# Substitutions in a minibinder against a cyanobacterial acylphosphatase

The target is an acylphosphatase from Cyanobacteriota, a small enzyme that hydrolyzes acyl phosphates. The site centers on a glycine-rich loop and the helix that follows it.

Target sequence: MEQIRAVIHGTVQGVGFRYHTCQTAQQLKVKGFVRNQPDATVEIVAMGTSDQLKALLHWAHQGPVGARVIGVETEPYVGSAHFDGFTIER

Starting minibinder, 69 residues: SGEEAVEVLYEDVLDAAPNEKQREFAKRLYREILEKGISPEDAVKILFKVLEEFLKEKAEAEKKEKASQ

Modelled complex:
């Protein structure tokens, strides 16, 4: 099991990004959360197998219709995390 | 939770609204969804459809604006 934090840059808020991330993560059996950040980015914290996380990030590079993703910054997540599923946070 | 998904989509719909008239429409629609006790699953479908329509209208407006001098 791996844990990552990803920050999505571009036209990514107000386009259904959080909703679709949550749907995709649940289909992939990835745990964690997604949220909008005050700097207009979207943050994804995700826990899963390397293959599951790779699939989620591949999707995030595209985003939903209406999004314009110009960058995805990824790093290991070192937070104290206890995830029961994949949720949308504030 | 399903209720959180509805709220998040509503926020996105408001952000995508192309004008004040459509923003007011979205607010009234959301109020009606809550008043009628529409299930979270059905509410998501409704709000997502509106979001797609607003984003399409926004893209068309940008296209016309770029086509004008």
């Amino acid at each position: 099991m791996e844990q990552i934090r990803a920050v999505i840059h571009g036209t990514v808020q107000g386009v259904g990004f959080r909703y679709h991330t949550c749907q995709t993560a649940q289909q992939l059996k990835v745990k964690g959360f997604v949220r909008n950040q005050p700097d207009a980015t979207v943050e994804i914290v995700a826990m899963g197998t390397s293959d599951q996380l790779k699939a989620l990030l591949h999707w995030a590079h595209q985003g939903p219709v209406g999004a314009r993703v110009i960058g995805v910054e990824t790093e290991p997540y070192v937070g104290s995390a206890h995830f029961d599923g994949f949720t949308i946070e504030r | 939770s399903g209720e959180e998904a509805v709220e998040v989509l509503y926020e996105d719909v408001l952000d995508a609204a192309p004008n004040e008239k459509q923003r007011e429409f979205a607010k009234r629609l959301y109020r009606e969804i809550l008043e009628k006790g529409i299930s979270p699953e059905d509410a998501v479908k409704i709000l997502f459809k509106v979001l797609e329509e607003f984003l399409k209208e926004k893209a068309e407006a940008e296209k016309k604006e770029k086509a004008s001098q």

The target's loop runs through Gln13, Gly14, Val15 and Gly16, and its helix presents Arg18, Tyr19 and His20, with Ile88 and Arg90 nearby. The binder faces them with helices 1 and 3. All structures and binding outcomes here are computed, and none has been checked by experiment. Each mutant is built on the baseline, the best design so far, and compared with it.

## Mutant 1

With alanine 5 to leucine and aspartate 12 to asparagine, predicted engagement of the target wanes sharply. In binder helix 1, Ala5 grazes target Tyr19 and Ile88, while Asp12 lies against Gly14, hydrogen-bonds to the Gly16 backbone and forms a salt bridge with Arg18. The mutant cannot be placed reliably. Lost charge or added bulk could be responsible.

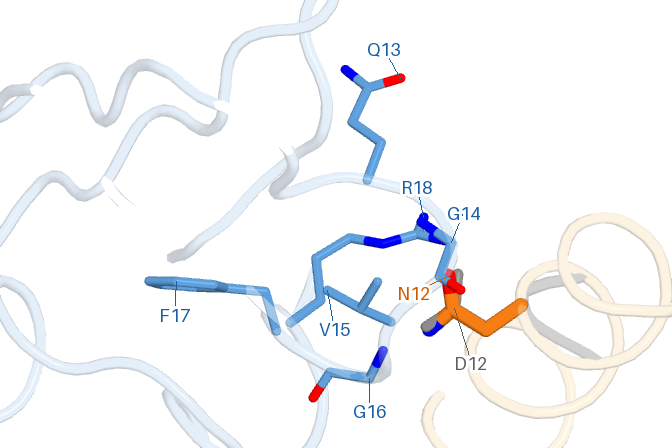
Aspartate 12 to asparagine, overlaid on the baseline pose, with the old side chain gray, the new one orange and target residues including Gly16 and Arg18 blue. Only one of the repeated predictions is pictured each time, with dashes for its possible hydrogen bonds; only those that persist from model to model count as bonds in the text.

## Mutant 2

For predicted binding, valine 44 to leucine is harmful. Either side chain reaches from binder helix 3 to target Tyr19. The mutant even adds packing, of binder Asp12 against Gly16 and binder Phe48 against Tyr19, so the contacts do not explain the decline.

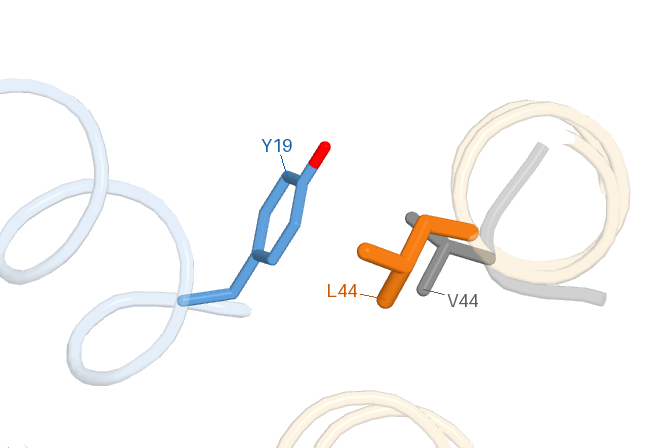
Valine 44 to leucine beside target Tyr19.

## Mutant 3

Computed affinity for alanine 16 to leucine is severely compromised. Ala16, in binder helix 1, only brushes target Gly14, and the mutant has no dependable bound arrangement. There may be too little room beside the loop for leucine.

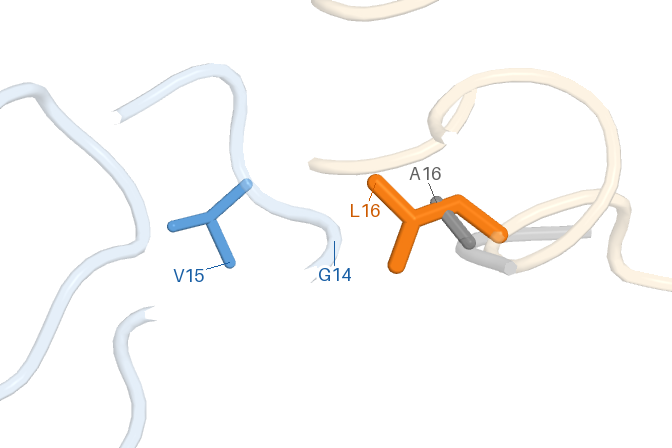
Alanine 16 to leucine near target Gly14 and Val15.

## Mutant 4

The valine 44 to tryptophan mutant has far lower predicted affinity than the baseline. Binder Val44 rests against target Tyr19, whereas tryptophan yields no trustworthy complex. Its indole ring is probably too large for the space.

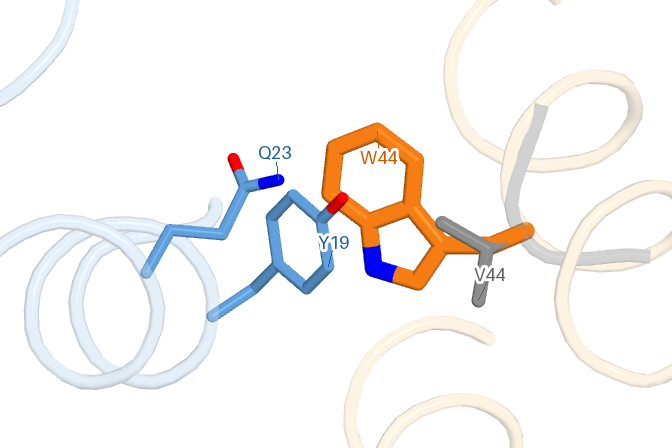
Valine 44 to tryptophan, overlaid on the baseline pose, with target Tyr19 and Gln23.

## Mutant 5

Aspartate 15 to methionine appears to improve modeled binding greatly. Asp15, in binder helix 1, scarcely reaches target Gly14, but Met15 packs against both Gln13 and Gly14. A long, flexible, nonpolar side chain can plausibly cover this loop without the cost of burying a charge. This mutant becomes the baseline.

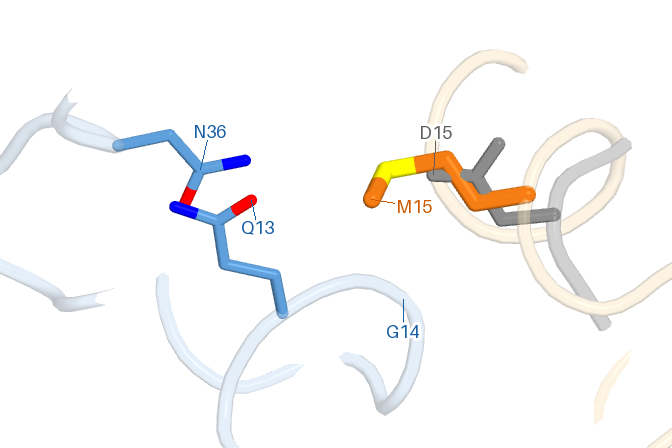
Aspartate 15 to methionine with target Gln13, Gly14 and Asn36.

## Mutant 6

Modeling suggests that leucine 51 to tyrosine loosens binding substantially. From binder helix 3, Leu51 lightly touches target Gly14, Val15 and Gly16. With tyrosine the binder's placement is uncertain, perhaps because a rigid ring cannot fit so near the loop.

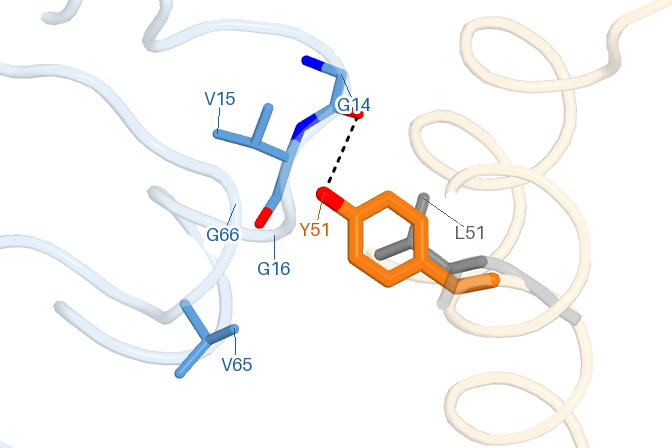
Leucine 51 to tyrosine with target Gly14, Val15, Gly16 and Gly66.

## Mutant 7

Predicted engagement by the aspartate 12 to arginine mutant falls steeply. In the current baseline, binder Asp12 hydrogen-bonds to the backbone of target Gly14 and Gly16 and pairs with Arg18. No reliable complex emerges with arginine, which would bring a long, positive side chain into a spot suited to a compact anion.

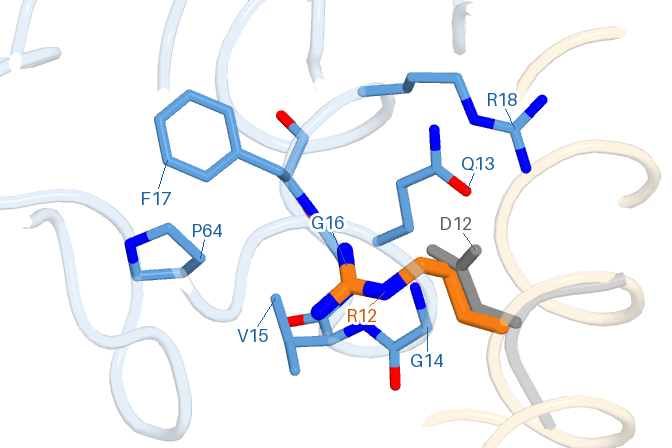
Aspartate 12 to arginine, overlaid on the baseline pose, with target Gly14, Gly16 and Arg18.

## Mutant 8

For modeled binding, methionine 15 to lysine is very harmful. Binder Lys15 still lies against target Gly14 but trades packing on Gln13 for a hydrogen bond, and binder Asp12 loses its bond to the Gly14 backbone. The new polar contact apparently cannot repay those losses.

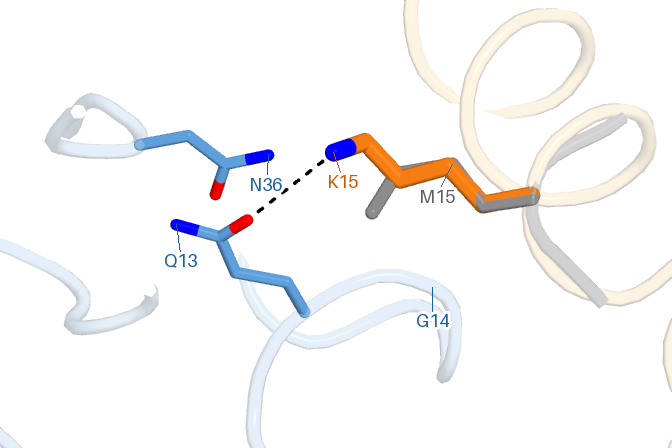
Methionine 15 to lysine with target Gln13, Gly14 and Asn36.

## Mutant 9

Expected affinity for leucine 51 to proline is badly compromised. The light touch of binder Leu51 on the target loop gives way to no persistent contact. Binder Leu55 also leaves target Val15, and binder Asp12 loses its hydrogen bond to Gly14. Proline likely distorts helix 3, which would explain why the damage spreads.

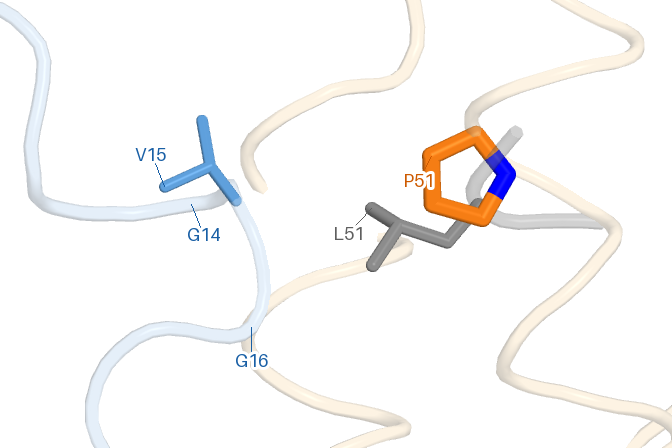
Leucine 51 to proline with target Gly14, Val15 and Gly16.

## Mutant 10

The aspartate 12 to alanine mutant has much lower computed affinity than the baseline. Alanine lacks the carboxylate that links the binder to the target's loop backbone and Arg18, and no convincing pose results. Since alanine adds no bulk, this points to the carboxylate itself as important.

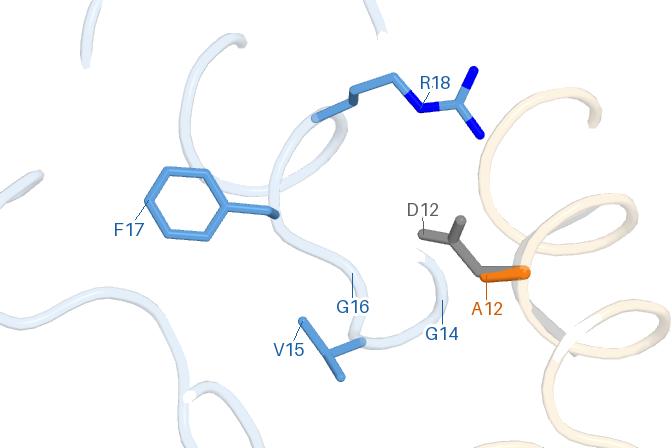
Aspartate 12 to alanine, overlaid on the baseline pose, with target Gly14, Gly16 and Arg18.

## Mutant 11

Valine 44 to phenylalanine appears to impair predicted binding. Binder Phe44 meets target Tyr19 as valine does, but binder Ala5 and Leu9 both lose their packing against that tyrosine. The larger side chain may hold it away from helix 1.

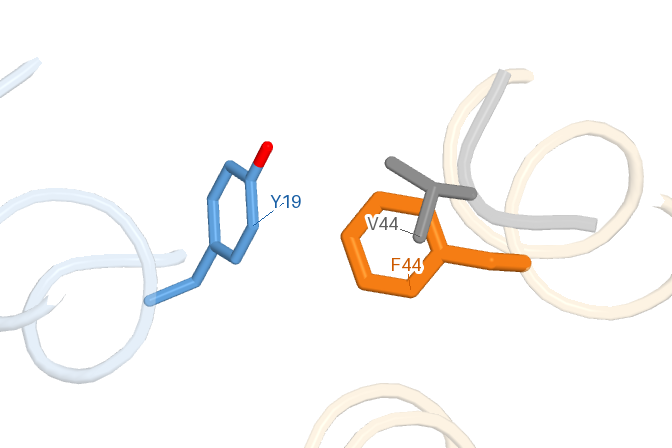
Valine 44 to phenylalanine beside target Tyr19.

## Mutant 12

The modeled complex suggests that glutamate 11 to serine with methionine 15 to serine loosens binding greatly. Glu11, in binder helix 1, forms salt bridges with target Arg18 and Arg90, whereas Ser11 hardly reaches Arg18. Binder Ser15 gives up methionine's packing and only skims target Gly14, whose hydrogen bond to binder Asp12 also disappears. Both serines seem too short, though their effects cannot be separated.

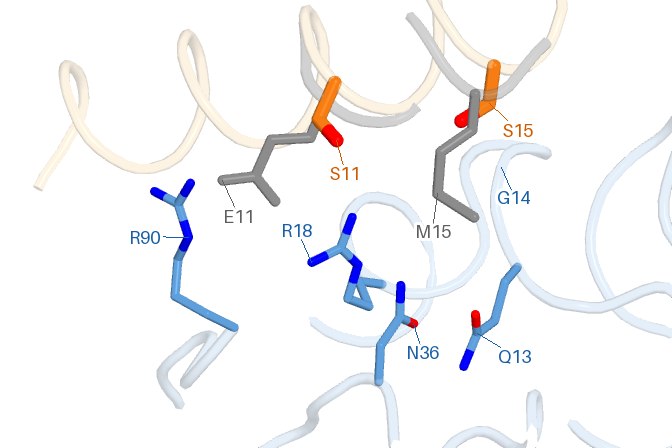
Glutamate 11 to serine and methionine 15 to serine with target Gln13, Gly14, Arg18 and Arg90.

## Mutant 13

With glutamate 11 to arginine and leucine 51 to lysine, predicted engagement drops sharply. The binder has no reliable placement. Its Arg11 would face the target arginines that Glu11 pairs with, and its Lys51 would put a charge where leucine brushes target Val15. Either or both could be at fault.

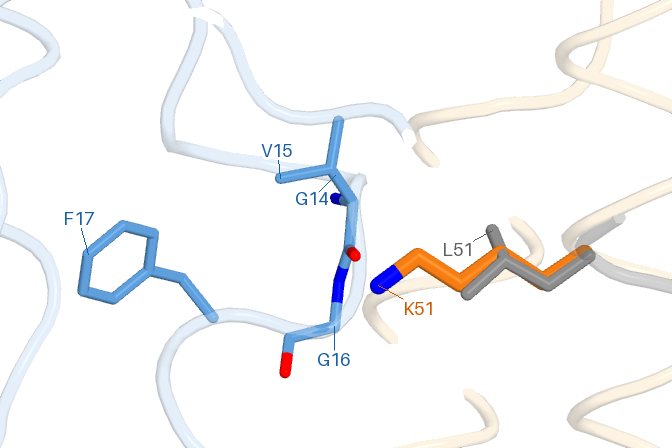
Leucine 51 to lysine, overlaid on the baseline pose, with target Gly14 through Phe17.

## Mutant 14

For computed binding, methionine 15 to glutamine is detrimental. Binder Gln15 packs against target Gln13 and Gly14 just as methionine does, so the contacts alone offer no explanation. A polar amide may be more costly to bury than a thioether.

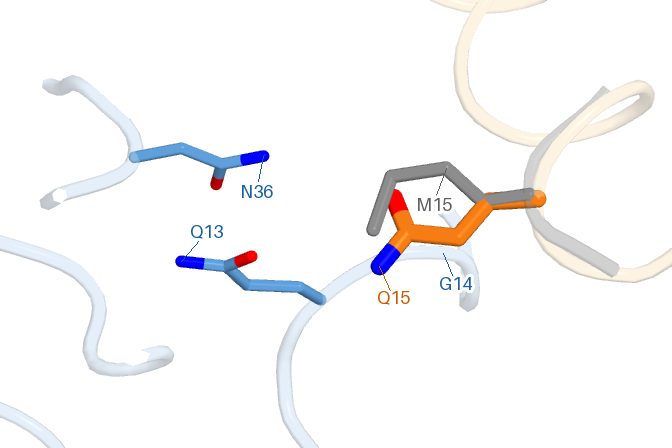
Methionine 15 to glutamine with target Gln13, Gly14 and Asn36.

## Mutant 15

Predicted affinity for leucine 9 to valine is improved. Both residues pack from binder helix 1 against target Tyr19, leaving the gain unexplained by contacts, although a shorter side chain might let the ring settle more comfortably. Val9 joins Met15 in the baseline.

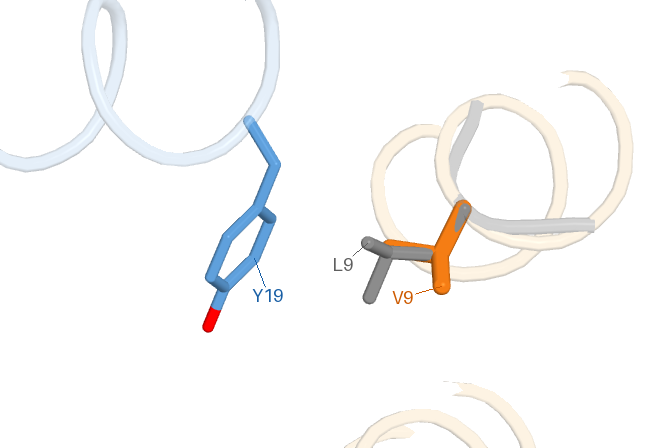
Leucine 9 to valine beside target Tyr19.

## Mutant 16

The mutant combining phenylalanine 48 to leucine and leucine 51 to methionine has higher modeled affinity than the baseline. In binder helix 3, Phe48 contacts target Gly16, Tyr19 and His20, while Leu48 keeps only Tyr19. Binder Met51 turns a glancing contact into packing against target Val15 and Gly16. The smaller residue at 48 may make room for the flexible methionine, but neither is tested alone. Both are carried forward.

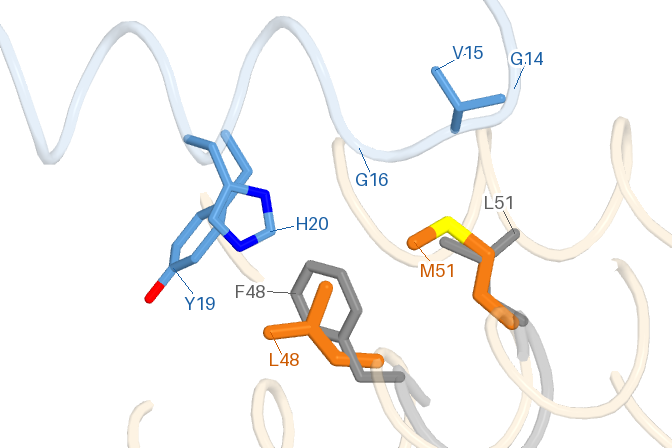
Phenylalanine 48 to leucine and leucine 51 to methionine with target Val15, Gly16, Tyr19 and His20.

## Mutant 17

Methionine 15 to asparagine appears to weaken predicted binding. Binder Met15 covers target Gln13 and Gly14, whereas Asn15 merely grazes Gly14, much like the original aspartate. It is probably too short and polar to cover the loop.

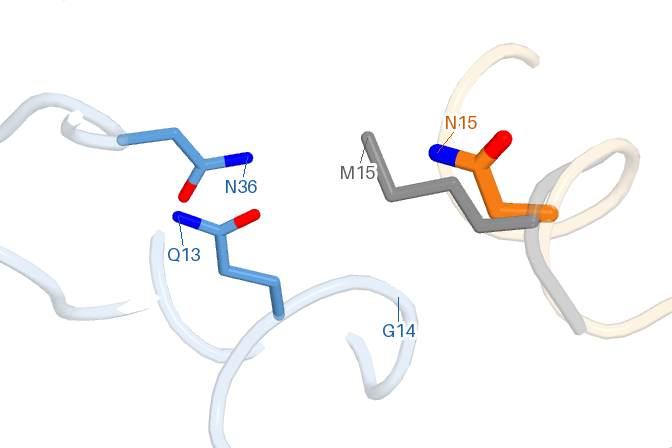
Methionine 15 to asparagine with target Gln13, Gly14 and Asn36.

## Mutant 18

Modeling suggests that alanine 5 to lysine loosens binding drastically. In this baseline, binder Ala5 sits against target Tyr19, and with lysine no credible complex is found. A space that suits a methyl group may not admit a long, charged chain.

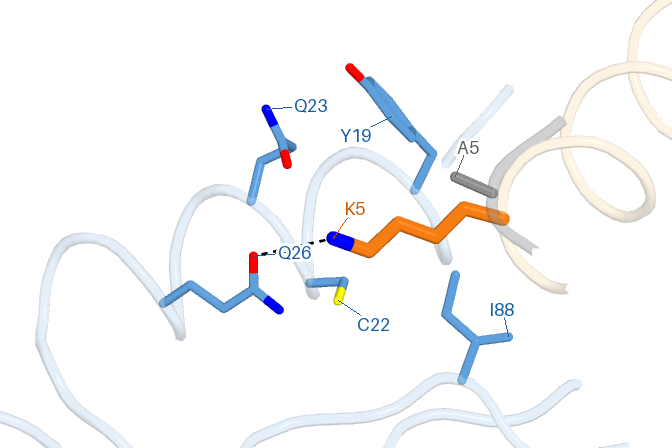
Alanine 5 to lysine with target Tyr19, Cys22, Gln23 and Ile88.

## Mutant 19

With valine 8 to serine and valine 44 to leucine, predicted engagement stays about the same. Val8, in binder helix 1, packs against target Arg18 and Ile88; Ser8 keeps the Ile88 contact and hydrogen-bonds to Arg18 through its own backbone. Binder residue 44 still meets target Tyr19. Leu44 alone is unfavorable in mutant 2, so serine or the intervening substitutions may offset it. Neither change is kept.

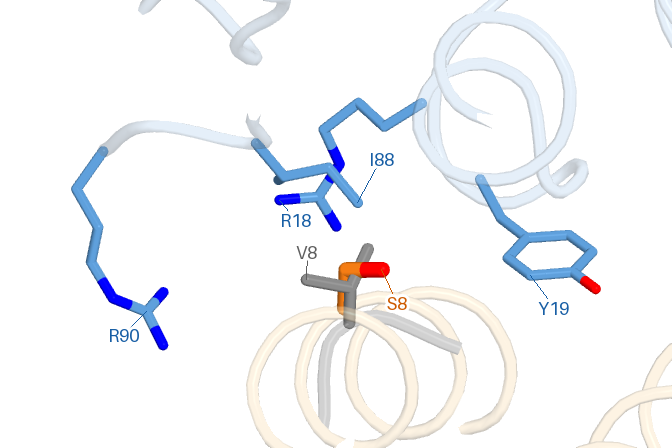
Valine 8 to serine with target Arg18, Tyr19, Ile88 and Arg90.

## The final design and what the target favors

Mutant 16 is the best overall, with a confidently modeled interface and far better predicted binding than the start. It carries leucine 9 to valine, aspartate 15 to methionine, phenylalanine 48 to leucine and leucine 51 to methionine.

Final sequence: SGEEAVEVVYEDVLMAAPNEKQREFAKRLYREILEKGISPEDAVKILLKVMEEFLKEKAEAEKKEKASQ

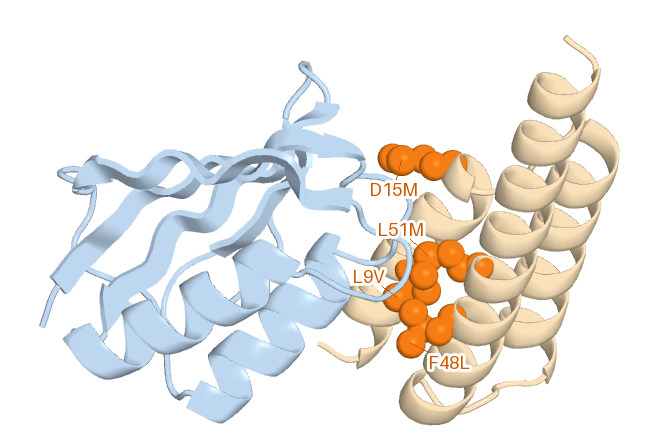
The whole final complex, with the target pale blue, the binder pale orange and side chains that differ from the start as orange spheres.

The predictions favor acidic residues on binder helix 1. Asp12 engages the target's loop backbone and Arg18, Glu11 bridges Arg18 and Arg90, and Glu7, which is never varied, pairs with Arg90.

Around these charges, they favor nonpolar side chains matched to the space. Methionines at binder positions 15 and 51, together with Leu55, cover the target loop from Gln13 to Gly16, although Met51 is supported only in combination with Leu48. Target Tyr19 is best met by small or medium aliphatic residues, here binder Ala5, Val9, Val44 and Leu48. Binder position 8, beside target Ile88, tolerates serine in the one combination tried.

The predictions argue against removing the binder's Asp12 carboxylate, replacing Met15 with a polar residue, adding bulk at 16, placing aromatic rings at 44 or 51, or putting proline at 51. Every mutant that brings lysine or arginine to this face also fares far worse, as might be expected at a site that already carries positive charge.